Student: The target is an SCP2 domain-containing protein from Spirochaetales: MDEKLMYLGKSWRDEGLKLLQSEIDPQKMHNVTTSMVDIYEHGPEGKEFFLFLKCEDGKVVTFETGEVPAPEAEFIIRGPYSVFASITRGELSSTRALMTGKLRLKGNMAKAVRLAPLADRVNKVLSMIPTDYREV

The starting nanobody, numbered sequentially along its chain, is: DVQLVESGGGLVQAGGSLRLSCAASGFTFSDYNMYWGRQAPGKGREWVSDINPDGSRTYYASSVKGRFTISRDNAKNTLYLQMNNLKPEDTALYYCVKLASYDDELRFVWGQGTQVTVSS

Predicted complex (target, then binder):
């Protein structure tokens, strides 16, 4: 009876937004106002995808996924689709991926360090979604 | 000021165990991923393990997976590394590590280190 949702698909995005808004305490997000976009390279069928998230006062107000082009964001993280999938599944830490060059980050680095725990909370919530990552 | 002070190193026979501790101060410990790194004689620094803020996700280098366990006590601002079934190749200076920024670049802050020596 396991129903898996396609990673970054419409149903996955809708479930993700619901979970992010119900499971994340704005205070534990440090009441942050920010936006971030992950750009997934080398995805299924050779396509690039995005995951966009916007917070206002610690509340997730926007969560979008799709094929590029992506929304503009304060922080832009780019890297292989497989790396992002591994991070969401809890197989690879995002910080180690950044420091080893598997992901590339644009944005203010001091703020990025402060926001790293928030990204961990987001990934943990998204990992609750039964997901077909479409990796061969 | 970020301070990371490691302890618990020592000399141990192969197959033995040690538990390392890292006392952290100068930042909100429970908000951050924490890391163990090591540097063996004549080698560069090597990542060993990391743990997310609430401890629910842990990560290990392949050379230590199954033998080492990272943990944290957020109430005590302390990071731990339980090292079991130690091997001579585990001989190294072990460091507690935190991500930081300096001059708008991401950098690791490394503690002072605690020496682990594994004899055959």
């Amino acid at each position: 009876m396991d129903e898996k949702l396609m990673y970054l698909g419409k149903s996955w995005r809708d479930e993700g937004l619901k979970l992010l808004q119900s499971e994340i305490d704005p205070q534990k997000m440090h009441n942050v106002t920010t936006s971030m976009v992950d750009i997934y390279e080398h995805g299924p069928e050779g396509k690039e995808f995005f995951l966009f998230l916007k917070c206002e006062d610690g509340k997730v107000v926007t969560f979008e996924t799709g094929e590029v082009p992506a929304p503009e964001a304060e922080f832009i993280i780019r890297g292989p689709y497989s790396v992002f999938a591994s991070i969401t599944r809890g197989e690879l830490s995002s910080t180690r991926a950044l420091m080893t060059g598997k992901l590339r980050l644009k944005g203010n680095m001091a703020k990025a360090v402060r926001l790293a725990p928030l990204a961990d909370r987001v990934n943990k919530v998204l990992s609750m979604i039964p997901t077909d990552y479409r990796e061969v | 000021d970020v301070q990371l002070v490691e302890s618990g190193g020592g000399l141990v026979q192969a197959g033995g165990s040690l538990r390392l501790s890292c006392a952290a101060s100068g930042f909100t410990f429970s908000d951050y991923n924490m890391y163990w790194g090591r540097q063996a004689p004549g080698k560069g620094r090597e990542w060993v393990s990391d743990i997310n803020p609430d401890g629910s996700r842990t990560y290990y280098a392949s050379s230590v997976k199954g033998r080492f366990t990272i943990s944290r006590d957020n109430a005590k601002n302390t990071l731990y590394l339980q090292m079991n079934n130690l091997k001579p190749e585990d001989t190294a200076l072990y460091y507690c590590v935190k991500l930081a920024s300096y001059d708008d670049e991401l950098r690791f802050v490394w503690g002072q280190g605690t020496q682990v020596t594994v004899s055959s």

Tutor: Every structure and binding effect discussed here is computed rather than measured.

Student: What does P53H/L99V do to the nanobody?

Tutor: Pro53 in CDR2 rests on target Pro117 and Asp120, and Leu99 in CDR3 on target Thr95, Met99 and Val113. Predicted affinity falls sharply against the starting design, our reference. No reliable pose emerges. Histidine may crowd the interface, or valine may reach too little of the nonpolar surface.

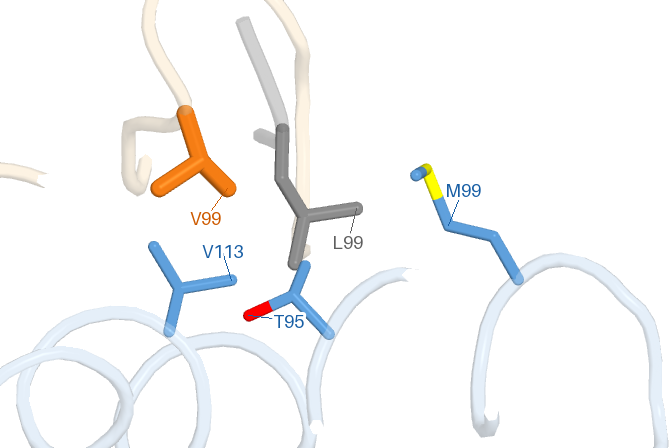
L99V is shown with the old side chain gray, the new one orange, and target Thr95, Met99 and Val113 blue. Throughout, dashed lines are the polar contacts of just the one model drawn; some don't hold up in repeat predictions, and the text doesn't count them.

Student: What about D31E/S56H?

Tutor: Asp31 in CDR1 hydrogen-bonds to target His30, while Ser56 in CDR2 grazes target Lys124. This variant is far inferior by the score, and its placement is uncertain. Glutamate's extra length could misalign the hydrogen bond, but the bulkier histidine could equally be responsible.

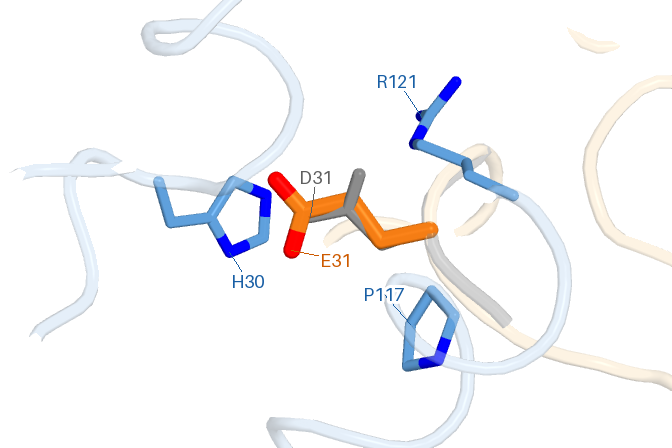
D31E is overlaid on the reference pose near target His30, Pro117 and Arg121.

Student: And D54N/F108D?

Tutor: Asp54 in CDR2 forms a salt bridge with target Lys124, and Phe108 in CDR3 lies against target Met99. The pair is expected to reduce affinity greatly. Without a dependable pose, I can only suggest causes: one replacement removes a paired charge, and the other brings charge to a hydrophobic contact.

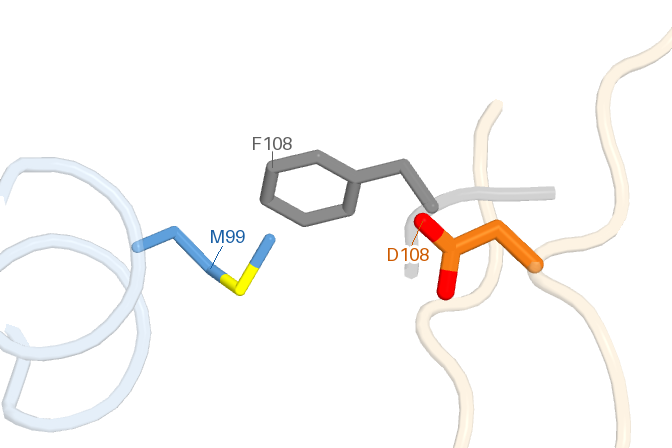
F108D is overlaid on the reference pose beside target Met99.

Student: How does D104G fare?

Tutor: Asp104 in CDR3 touches target Met109 and hydrogen-bonds to its backbone. Glycine is predicted to destabilize the complex severely. Its contacts cannot be assigned, but it has no side chain to accept a hydrogen bond and may also loosen the loop.

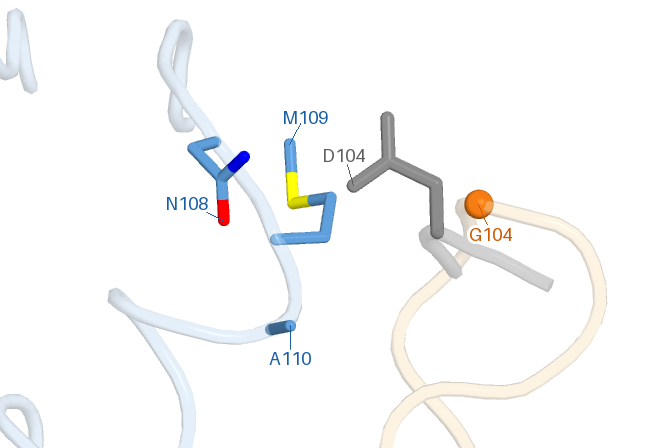
D104G appears with target Asn108, Met109 and Ala110.

Student: What happens with R57T?

Tutor: Arg57 in CDR2 hydrogen-bonds to target Ser127 and the backbone of Ile87 and Thr88, and leans on target Gly90 and Lys124. Predicted affinity drops steeply, with no trustworthy pose. Threonine is probably too short to span those partners.

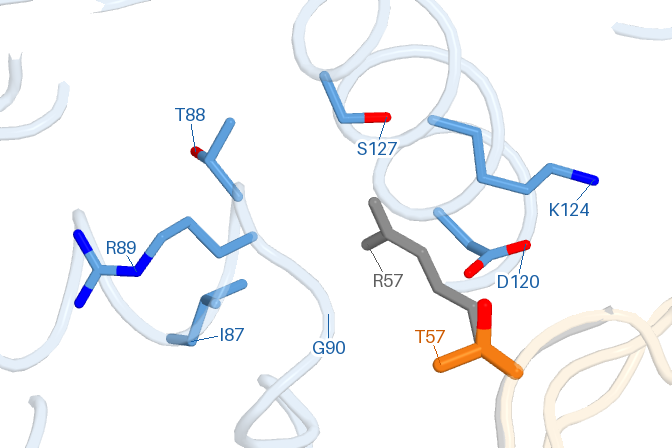
R57T is overlaid on the reference pose near target Ile87, Thr88, Gly90, Lys124 and Ser127.

Student: What about Y35F/R107G?

Tutor: Tyr35 in CDR1 sits against target Thr95, and Arg107 in CDR3 only brushes target Met99. This variant is superior by the score and becomes the reference, carrying both replacements forward. Phe35 touches target Thr95 and Arg96, while Gly107 stays marginal. Target Pro117 now meets binder Asp31 instead of Pro53. Shedding the hydroxyl may ease burial of the ring, or glycine may let CDR3 settle, but their contributions cannot be separated.

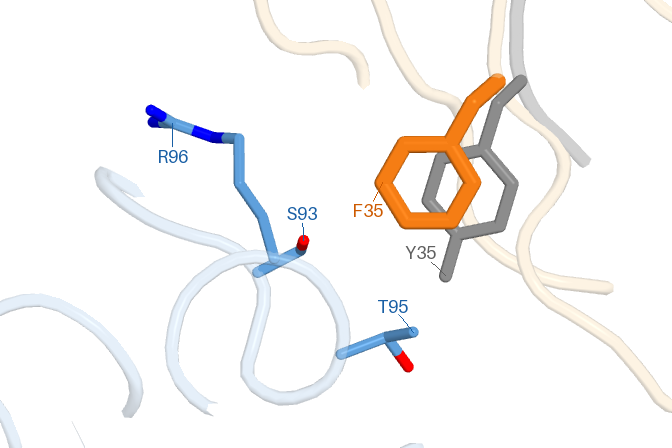
Y35F appears with target Ser93, Thr95 and Arg96.

Student: What does D54S do on that background?

Tutor: It replaces the aspartate paired with target Lys124. Predicted affinity falls a long way, and the binding arrangement is unresolved. Since this replacement comes alone, it suggests that a small polar group cannot stand in for the negative charge.

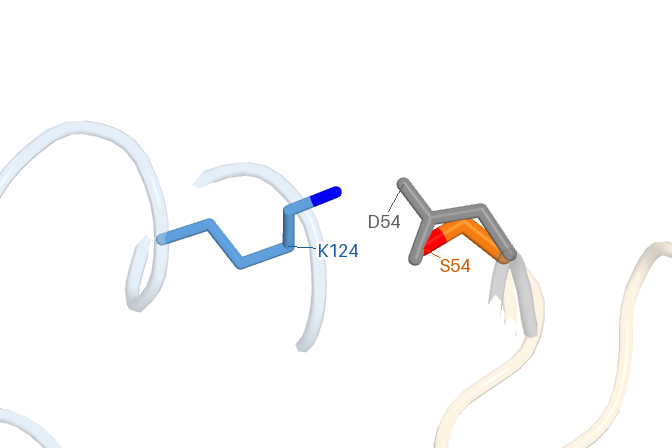
D54S is overlaid on the reference pose beside target Lys124.

Student: And D54S/Y59L?

Tutor: Besides the salt-bridging Asp54, this changes CDR2's Tyr59, which covers the target loop from Gly90 to Ser93. The variant is far inferior by the score and lacks a credible pose. Leucine may cover that loop less well than a flat ring, but D54S alone already carries a large penalty.

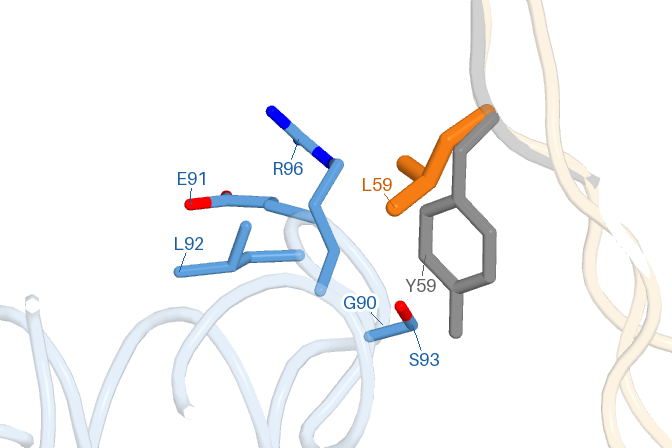
Y59L is overlaid on the reference pose near target Gly90, Glu91, Leu92 and Ser93.

Student: How about Y32F?

Tutor: Tyr32 in CDR1 contacts target Val113. The replacement is expected to enhance affinity, so it joins the reference. Phe32 keeps the same partner, so the contacts do not explain the gain. A ring without a hydroxyl may simply suit the nonpolar valine better.

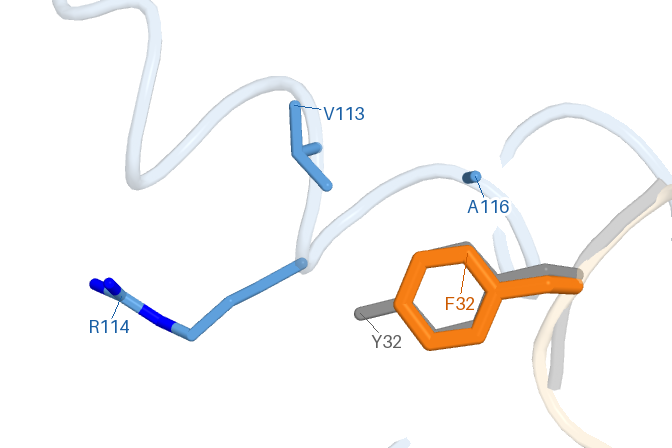
Y32F appears with target Val113, Arg114 and Ala116.

Student: What does R57G do?

Tutor: Arg57 still bonds to target Ile87, Thr88 and Ser127. Glycine is predicted to destabilize the complex greatly, and makes no lasting target contact. Binder Asp31 loses target Pro117, Phe32 loses target Val113, and Asn52 loses its hydrogen bond to target Asp120. Binder Asn33 gains target Thr95 and Asp120, and Phe35 picks up target Arg96. That rearrangement suggests the arginine helps position the whole interface.

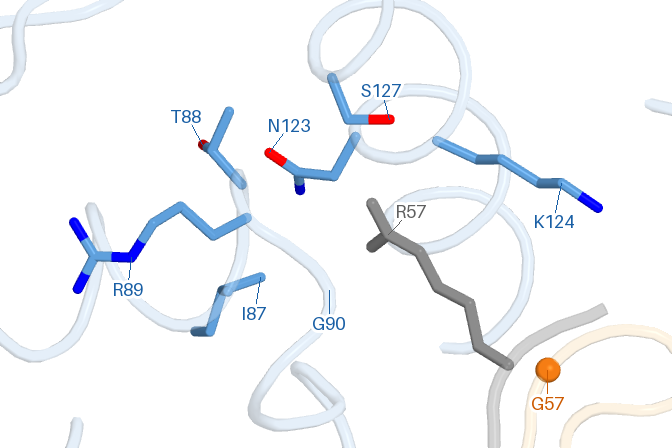
R57G appears with target Ile87, Thr88, Gly90, Lys124 and Ser127.

Student: What about D54S/D104I?

Tutor: Binder Asp54 pairs with target Lys124, though close to the like-charged target Asp120, and binder Asp104 bonds to the backbone of target Met109. Predicted affinity plunges, leaving no reliable picture of the contacts. Isoleucine's side chain cannot hydrogen-bond, but its cost cannot be separated from that of D54S.

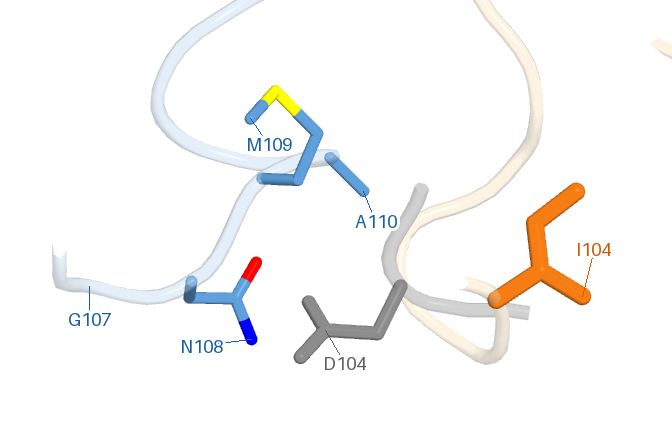
D104I appears with target Gly107, Asn108, Met109 and Ala110.

Student: And R57W/A100E?

Tutor: Arg57 holds its hydrogen-bond network around target Thr88, while Ala100 in CDR3 hardly reaches target Val113. By the score, this variant is much inferior, and its pose is doubtful. Tryptophan's bulk probably cannot reproduce arginine's hydrogen bonds, and glutamate may be unwelcome near the valine.

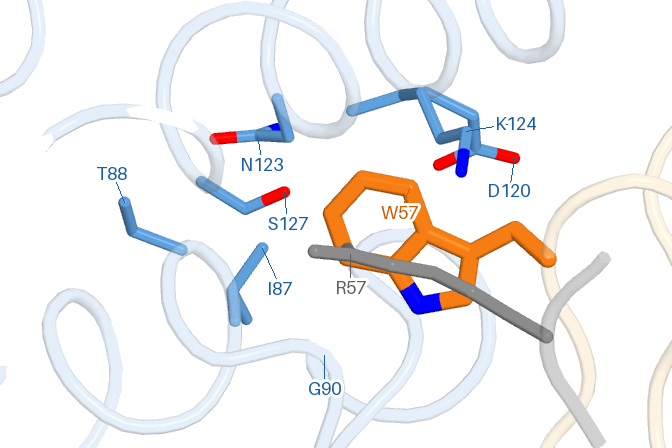
R57W appears with target Ile87, Thr88, Gly90, Lys124 and Ser127.

Student: How does N52D/D104G fare?

Tutor: Asn52 in CDR2 hydrogen-bonds to target Asp120, and Asp104 to the backbone of target Met109. The combination is expected to reduce affinity substantially. Asp52 has no persistent target contact, and Gly104 merely skims Met109. Binder Asp31, Pro53 and Leu106 lose target Pro117, Asp120 and Leu98 respectively, while binder Asn33 bonds to Asp120 and Ser56 meets target Lys124. Repulsion between Asp52 and Asp120 is plausible, although D104G is damaging by itself in the starting design.

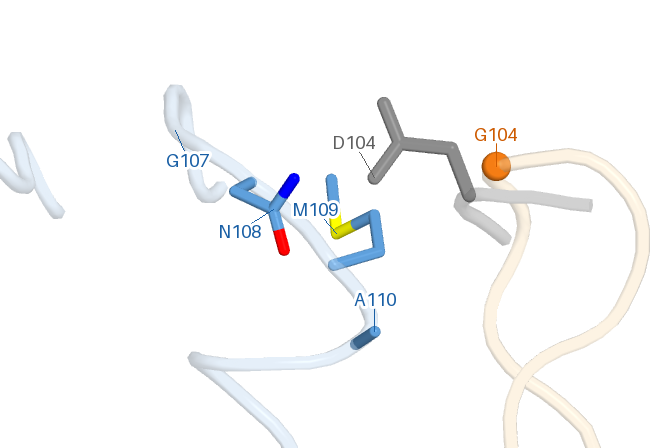
D104G appears with target Gly107, Asn108, Met109 and Ala110.

Student: What about N52H?

Tutor: Here only the asparagine bonded to target Asp120 changes. Predicted affinity falls heavily. His52 still touches Asp120 but forms no hydrogen bond with it. Again binder Asn33 bonds to Asp120 and Ser56 meets target Lys124, while binder Asp31 and Pro53 lose target Pro117 and Asp120. The position seems to need asparagine's compact hydrogen-bond donor.

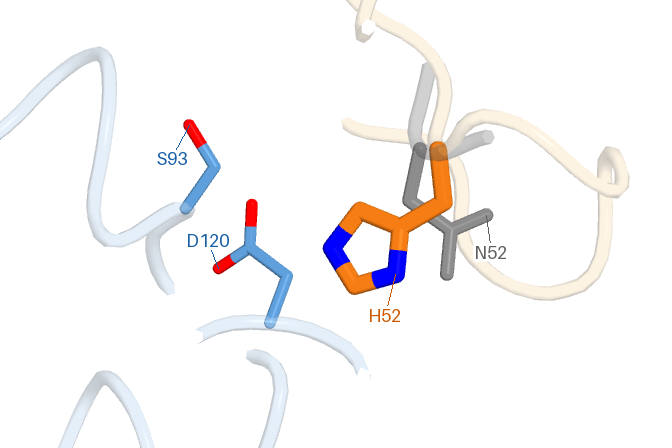
N52H appears with target Ser93 and Asp120.

Student: And D31M/P53K?

Tutor: Binder Asp31 bonds to target His30 and touches Pro117, and binder Pro53 rests on target Asp120. The pair is predicted to destabilize the complex strongly, with no convincing pose. Methionine gives up the carboxylate, and losing proline may disturb the CDR2 turn; either could be the cause.

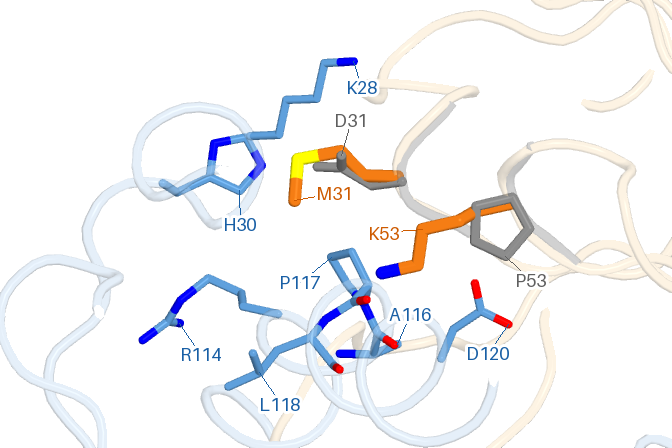
D31M/P53K is overlaid on the reference pose near target His30, Pro117 and Asp120.

Student: Which design comes out best overall?

Tutor: The one carrying Y32F/Y35F/R107G, which is far superior to the start by the score, although its modelled interface is only moderately confident: DVQLVESGGGLVQAGGSLRLSCAASGFTFSDFNMFWGRQAPGKGREWVSDINPDGSRTYYASSVKGRFTISRDNAKNTLYLQMNNLKPEDTALYYCVKLASYDDELGFVWGQGTQVTVSS

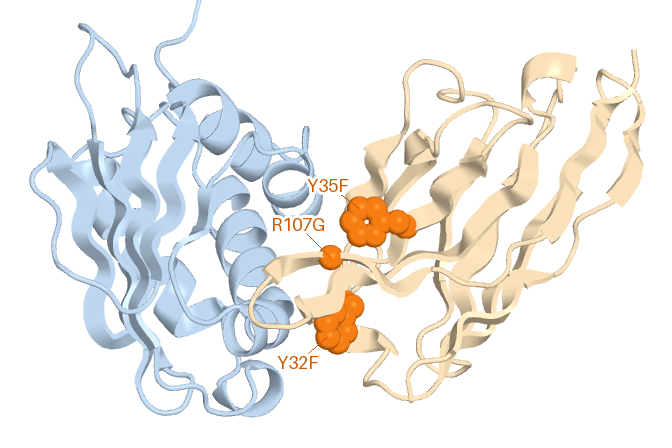
The final complex shows the target pale blue and the binder pale orange, with side chains that differ from the start as orange spheres.

Student: So what does this target want from a binder?

Tutor: The predictions favor keeping specific polar side chains on the binder. Arg57 reaches the target backbone at Ile87 and Thr88 as well as Ser127, Asn52 donates to target Asp120, Asp54 pairs with target Lys124, and Asp104 bonds to the backbone of target Met109. A single replacement at any of these carries a large predicted cost in the variants tried.

Around them, the models favor hydrophobic packing. Binder Phe32 lies on target Val113, Phe35 on target Thr95, and Leu99, Leu106 and Phe108 around target Met99, while Tyr59 covers the target's Gly90 loop. Of these, only Phe32 is tested alone, and Phe35 shares its credit with Gly107. Binder Asp31 and Pro53 also look worth keeping, though that evidence comes from paired replacements.

The predictions argue against neutralizing Asp54 or Asp104, swapping Arg57 for something short or aromatic, and putting a ring or negative charge at position 52. More tentatively, they discourage new charges facing target Met99 or Val113.